Designing a minibinder against BAK1

An aspartate set in a strand of leucines and isoleucines is the most distinctive residue at this site on Brassinosteroid insensitive 1-associated receptor kinase 1 (BAK1) from Pentapetalae. Every structure and outcome here is computed, and no binding has been measured.

Target sequence: MLNLGNNNLSGTIPNSIGFLADLQSLNLYGNKFSGQIPFSIQNCTQLVKLDLSSNNLDGSVPTWIGTSLSKLKFLILRSNKLSGEISSALCQLSSLQILDLSDNRFTGIIPWCVTISLQ

Starting minibinder: MTWDELRKIIIDLSEQGEIGAPVWLNRNKDNPDDPSVGVSPEATKEEREILERLYNQYKKDNQ

That aspartate is the target's Asp100, which forms a salt bridge with Arg7 in the binder's first helix. The binder's first strand pairs with the target backbone around it, and its second strand pairs with target Ile116 and Leu118. Swaps are always in the binder, and each candidate is built on and compared with the running best, initially the starting design.

The first candidate, Leu25 to Ala with Arg27 to Gln, ranks lower. Leu25 in the first strand lies against target Asp100, and Arg27 in the following loop makes a salt bridge with target Asp103. The swaps remove bulk and charge, either of which could matter, but the variant has no reliable pose to inspect.

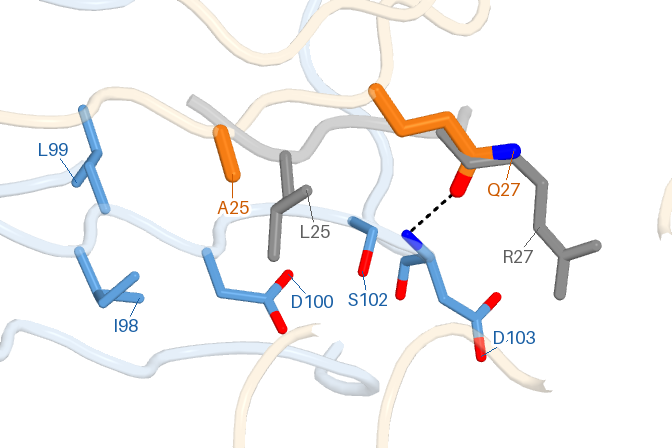
Leu25 to Ala and Arg27 to Gln near target Asp100 and Asp103, with old side chains gray, new ones orange and target residues blue. Throughout, dashed lines are the polar contacts of just the one model drawn; the text follows the consensus of the predictions, so the two can differ.

Asn26 to Gln with Arg27 to Met also comes out behind in the prediction, with its placement uncertain. Asn26 only grazes target Leu101, Ser102 and Phe106. Methionine keeps much of arginine's length without the charge, so the Asp103 salt bridge is a shared suspect, though neither candidate isolates it.

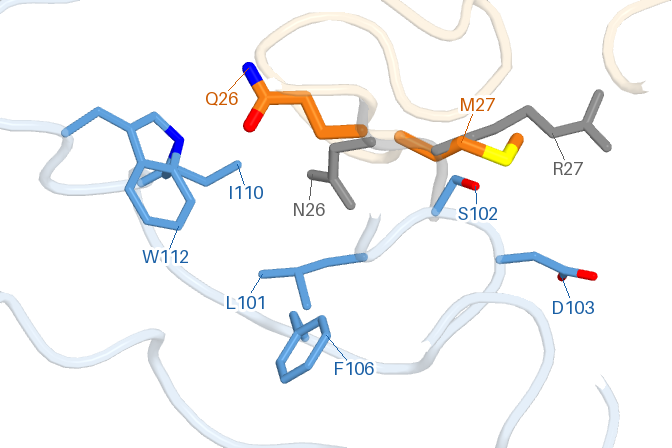
Asn26 to Gln and Arg27 to Met near target Leu101, Asp103 and Phe106.

Leu51 to His is predicted to diminish binding. This leucine in the second helix hardly meets target Leu118, and the variant cannot be docked with confidence. The contacts explain little, although a polar ring might disturb the binder's own packing.

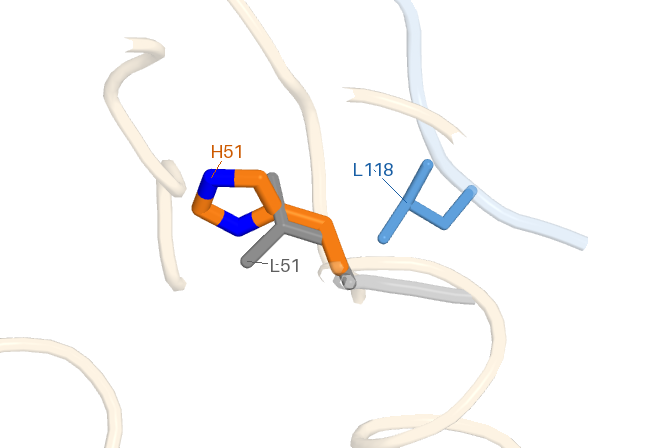
Leu51 to His beside target Leu118, with the variant laid onto the earlier pose.

Ile11 to Leu with Lys29 to Glu ranks lower and yields no dependable pose. Ile11 in the first helix rests on target Ile98, while Lys29 in the loop hydrogen bonds to the backbone of target Asn80 and lies against Asp103. Glutamate could be repelled there, but the reshaped helix residue may contribute too.

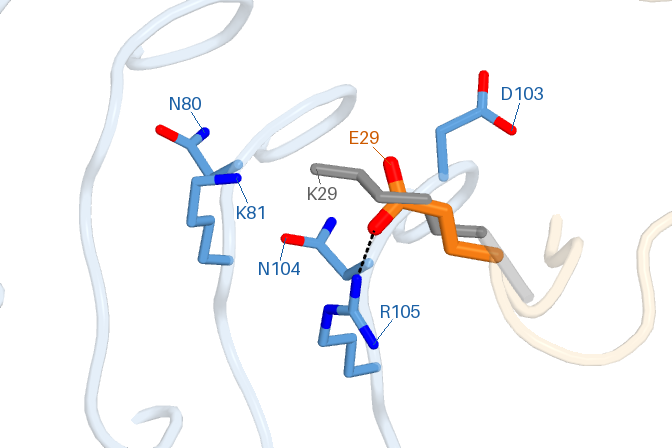
Lys29 to Glu near target Asn80, Asp103 and Asn104.

Asn26 to Leu comes out ahead in the prediction and becomes the running best. Where the small amide scarcely engaged, leucine settles against target Leu101 and Ile110, and binder Trp24 shifts from Ile110 toward Cys113. Covering this greasy patch is the likely benefit.

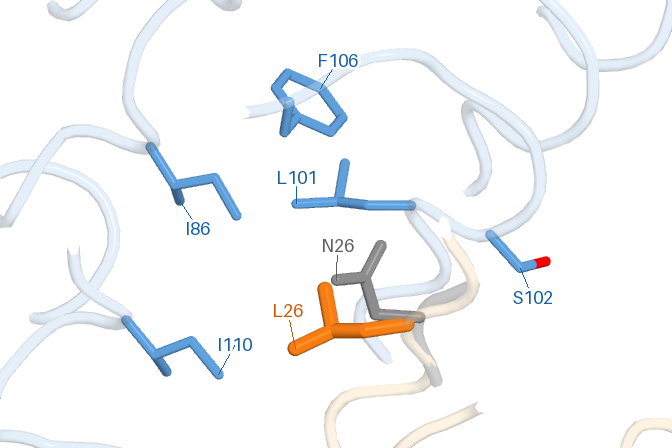
Asn26 to Leu among target Leu101, Phe106 and Ile110.

Leu26 to His ranks lower, so leucine stays. Histidine meets target Phe106 but gives up Leu101 and Ile110, and binder Trp24 loses target Pro111 and Cys113. A flat, polar ring seems a poorer match for the patch.

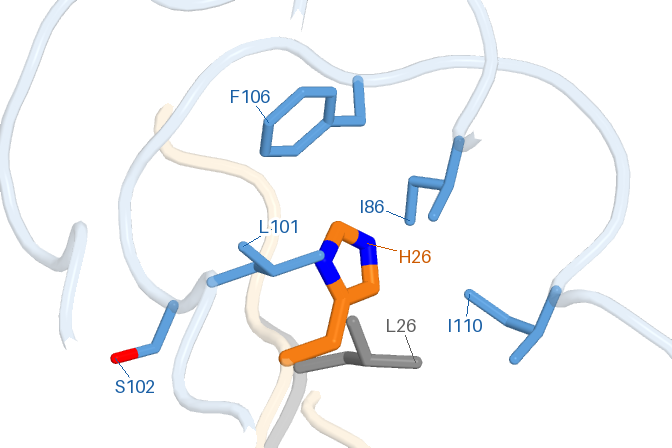
Leu26 to His among target Leu101, Phe106 and Ile110.

Glu15 to Asp with Val23 to Arg is predicted to diminish binding sharply, leaving no trustworthy pose. Glu15 in the first helix touches target Phe74, and Val23 pairs through its backbone with target Gln97 and Leu99. Aspartate shortens the reach, while arginine replaces a good strand former with a long charged chain. Either could be responsible.

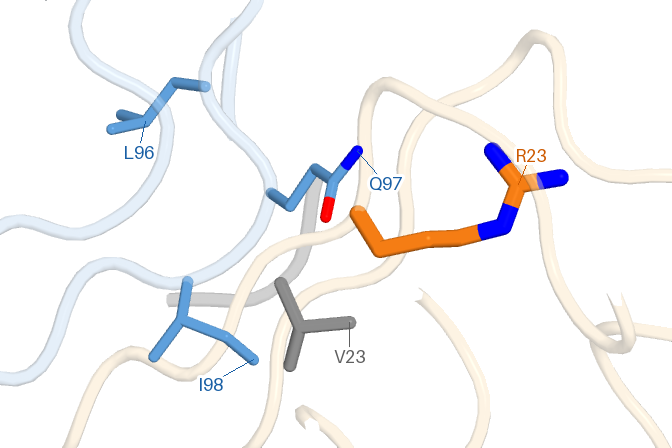
Val23 to Arg beside target Leu96, Gln97 and Ile98.

Leu26 to Arg ranks about level and is not kept. Arginine leaves target Leu101 but lies along Ile86 and Ile110 and hydrogen bonds to the backbone of Phe106 and Gly108. Its hydrocarbon stem apparently stands in for leucine, which suggests that reaching Ile110 matters more than being uncharged.

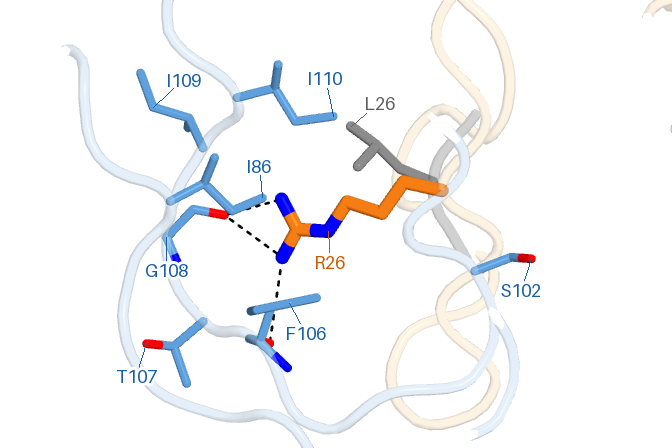
Leu26 to Arg near target Ile86, Phe106, Gly108 and Ile110.

Asp4 to Ile with Arg7 to Leu comes out far behind in the prediction, without a credible pose. In the first helix, Asp4 only brushes target Arg78, whereas Arg7 lies against it, despite their like charges, and pairs with Asp100. Losing that salt bridge is the plausible cause, though the swaps are not separated.

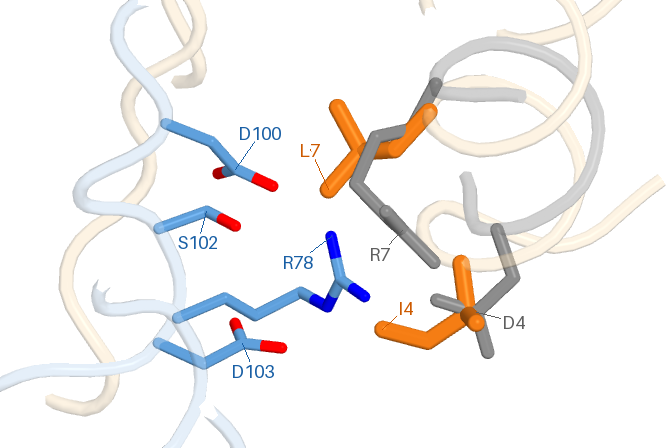
Asp4 to Ile and Arg7 to Leu near target Arg78 and Asp100.

Lys29 to Ile with Glu52 to Gln ranks higher, and both carry forward. Isoleucine trades lysine's contacts with target Asn80, Asp103, Asn104 and Arg105 for nonpolar contact with Phe106, ending a close approach of positive charges at Arg105. The loop rearranges, and binder Asn28 now hydrogen bonds to target Asp103. In the second helix, Gln52 touches target Leu118 as glutamate did. Neither swap can claim the gain alone.

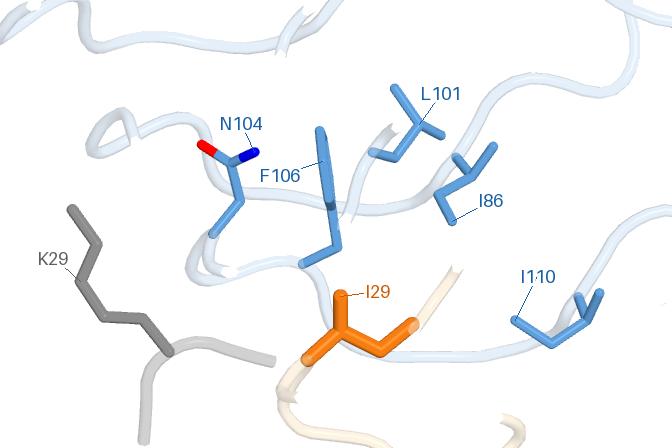
Lys29 to Ile near target Asn104 and Phe106, with the old binder laid onto the new pose.

Asn28 to Asp is predicted to diminish binding and is dropped. The loop asparagine's hydrogen bond to target Asp103 disappears, leaving aspartate in faint contact with Asn104, and binder Ile29 comes off target Phe106. In this loop arrangement, two acids probably make poor neighbors.

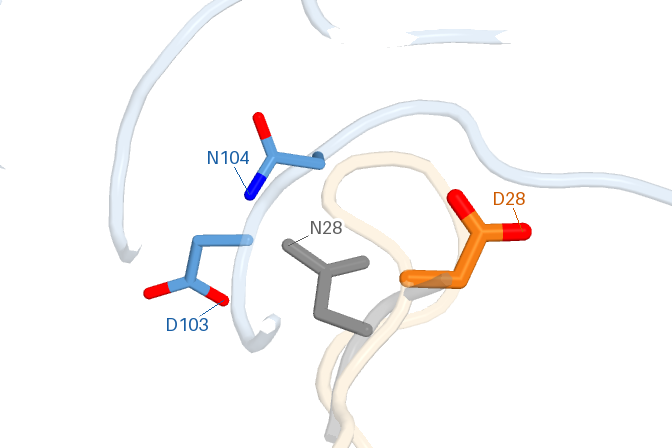
Asn28 to Asp beside target Asp103 and Asn104.

Gly38 to Tyr with Tyr55 to Phe is predicted to boost binding, giving a new running best. Glycine offered almost nothing from the second strand, while tyrosine covers target Ile110, Val114 and Ser117. Phe55 in the second helix keeps the old contacts with target Leu118 and Gln119. The added coverage looks the likelier reason, though it is not isolated. Binder Asn28 also lets go of target Asp103.

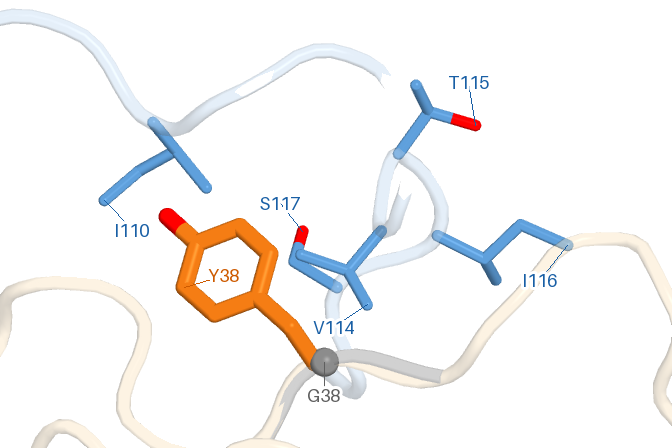
Gly38 to Tyr against target Ile110, Val114 and Ser117.

Asp12 to Lys with Ile29 to Lys ranks higher, and both are kept. Position 12 in the first helix has no lasting target contact with either residue. Ile29 by now sits against target Asp103, and the restored lysine adds a salt bridge there. That suits an acidic neighbor, although the overall rise in positive charge could also help.

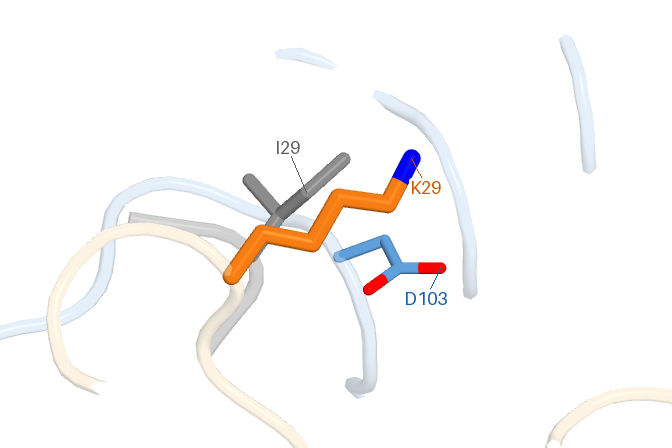
Ile29 to Lys beside target Asp103.

Ile10 to Trp with Pro41 to Leu ranks far lower. Ile10 only skims target Ile98, while tryptophan reaches Leu118, and the loop leucine turns proline's glancing contact with target Ile116 into a firm one. However, binder Ser14 loses target Ile98 and a backbone hydrogen bond to Gln97. The added bulk may displace the first helix, and losing proline may loosen the loop.

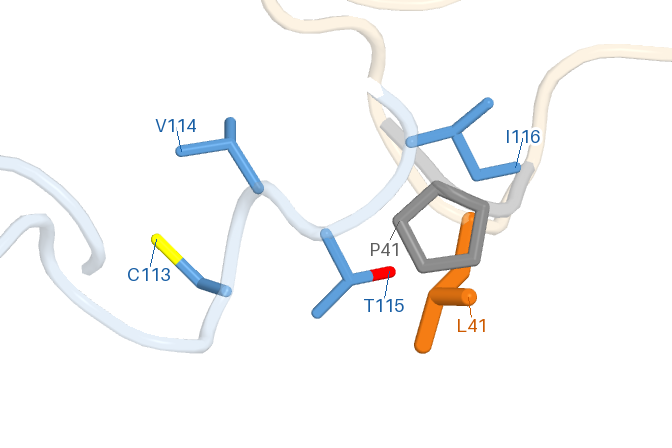
Pro41 to Leu near target Val114, Thr115 and Ile116.

Leu26 to Asn with Tyr38 to Phe comes out far behind in the prediction. Asparagine gives up leucine's hold on target Ile86, Leu101 and Ile110, while phenylalanine keeps Ile110 and Ser117 but loses Val114. The earlier single swap at 26 points to that position as at least part of the cause.

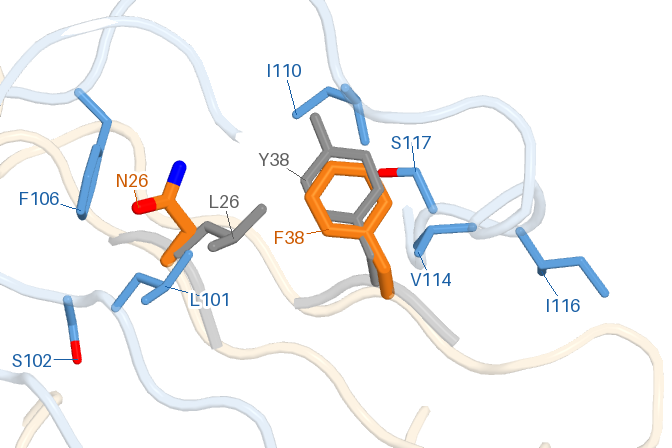
Leu26 to Asn and Tyr38 to Phe near target Leu101, Ile110 and Val114.

Gly20 to Lys with Asn28 to Asp comes out ahead in the prediction and becomes the running best. Both loop residues touch only lightly: Lys20 at target Gln97, where glycine had no steady contact, and Asp28 at target Asn104 and Arg105 instead of Phe106. Binder Lys29 regains hydrogen bonds to the backbone of target Asn80 and Asn104. Unlike before, Asn28 has no bond to Asp103 to lose, which may explain why aspartate is now acceptable, though Lys20 could be supplying the gain.

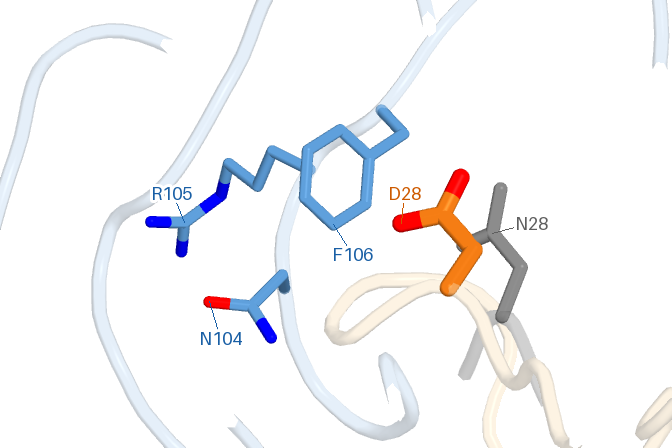
Asn28 to Asp near target Asn104, Arg105 and Phe106.

Tyr38 to Leu leaves predicted binding about unchanged, and tyrosine stays. Leucine covers the same target residues, Ile110, Val114 and Ser117, so neither the ring nor its hydroxyl appears essential.

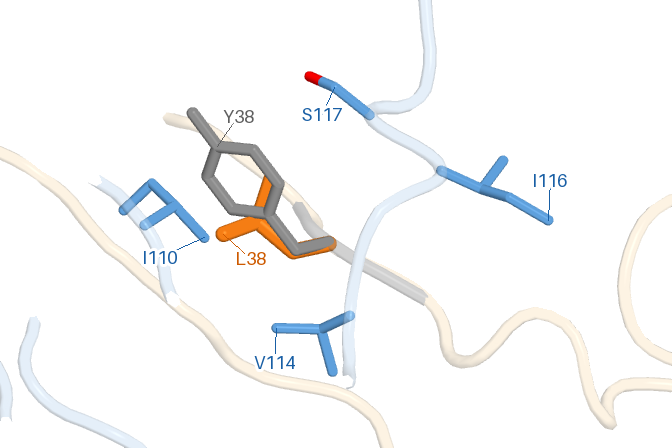
Tyr38 to Leu against target Ile110, Val114 and Ser117.

Glu42 to Asn ranks about the same and is not adopted. Neither side chain makes a steady target contact from this loop, consistent with its charge mattering little.

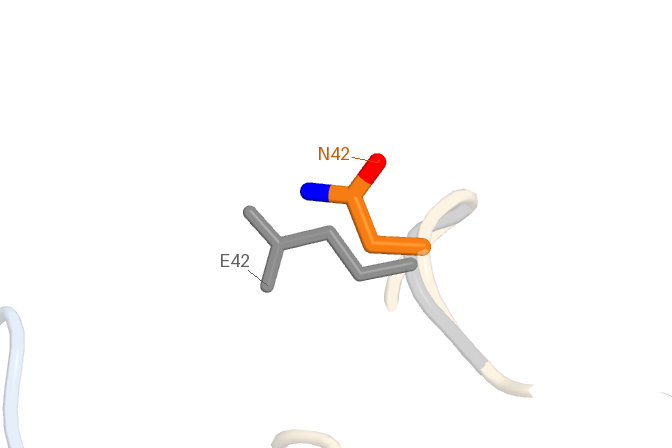
Glu42 to Asn, with no target residue close enough to be drawn.

The overall best is therefore the candidate that introduced Lys20 and Asp28. It also carries Lys12, Leu26, Tyr38, Gln52 and Phe55, ranks far higher than the start, and has a confidently predicted interface.

Final sequence: MTWDELRKIIIKLSEQGEIKAPVWLLRDKDNPDDPSVYVSPEATKEEREILQRLFNQYKKDNQ

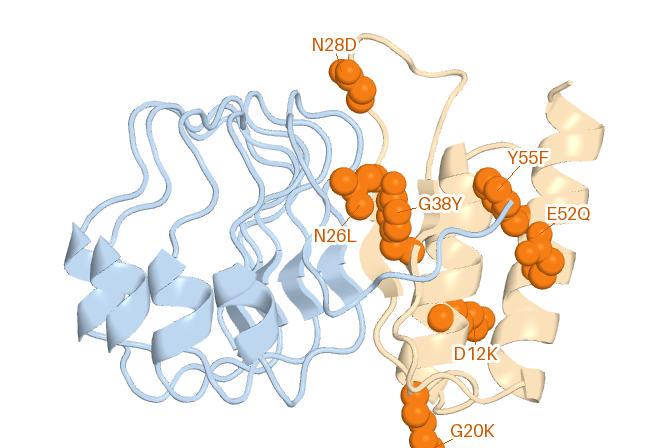
The final complex, with the target pale blue, the binder pale orange and side chains that differ from the start as orange spheres.

The predictions favor a binder that pairs backbone with the target through positions 23, 25, 37 and 39 and covers the nearby nonpolar surface. Trp24, never swapped, contacts a broad hydrophobic patch. Position 26 does best with leucine or arginine, which can reach target Ile110, although Leu26 is not a prominent contact in the final model. Tyrosine or leucine serves at 38, and Gln52 and Phe55 lie against target Leu118.

On the polar side, the predictions favor keeping Arg7 at target Asp100, and Arg27 and Lys29 near target Asp103, along with Ile11, Ser14 and Glu15 in the first helix. That evidence comes from contacts and paired swaps, so it is less specific. The things to avoid are asparagine or histidine at 26, histidine at 51, added bulk at 10 and 41 together, and an acid at 28 when the asparagine there is bonded to target Asp103.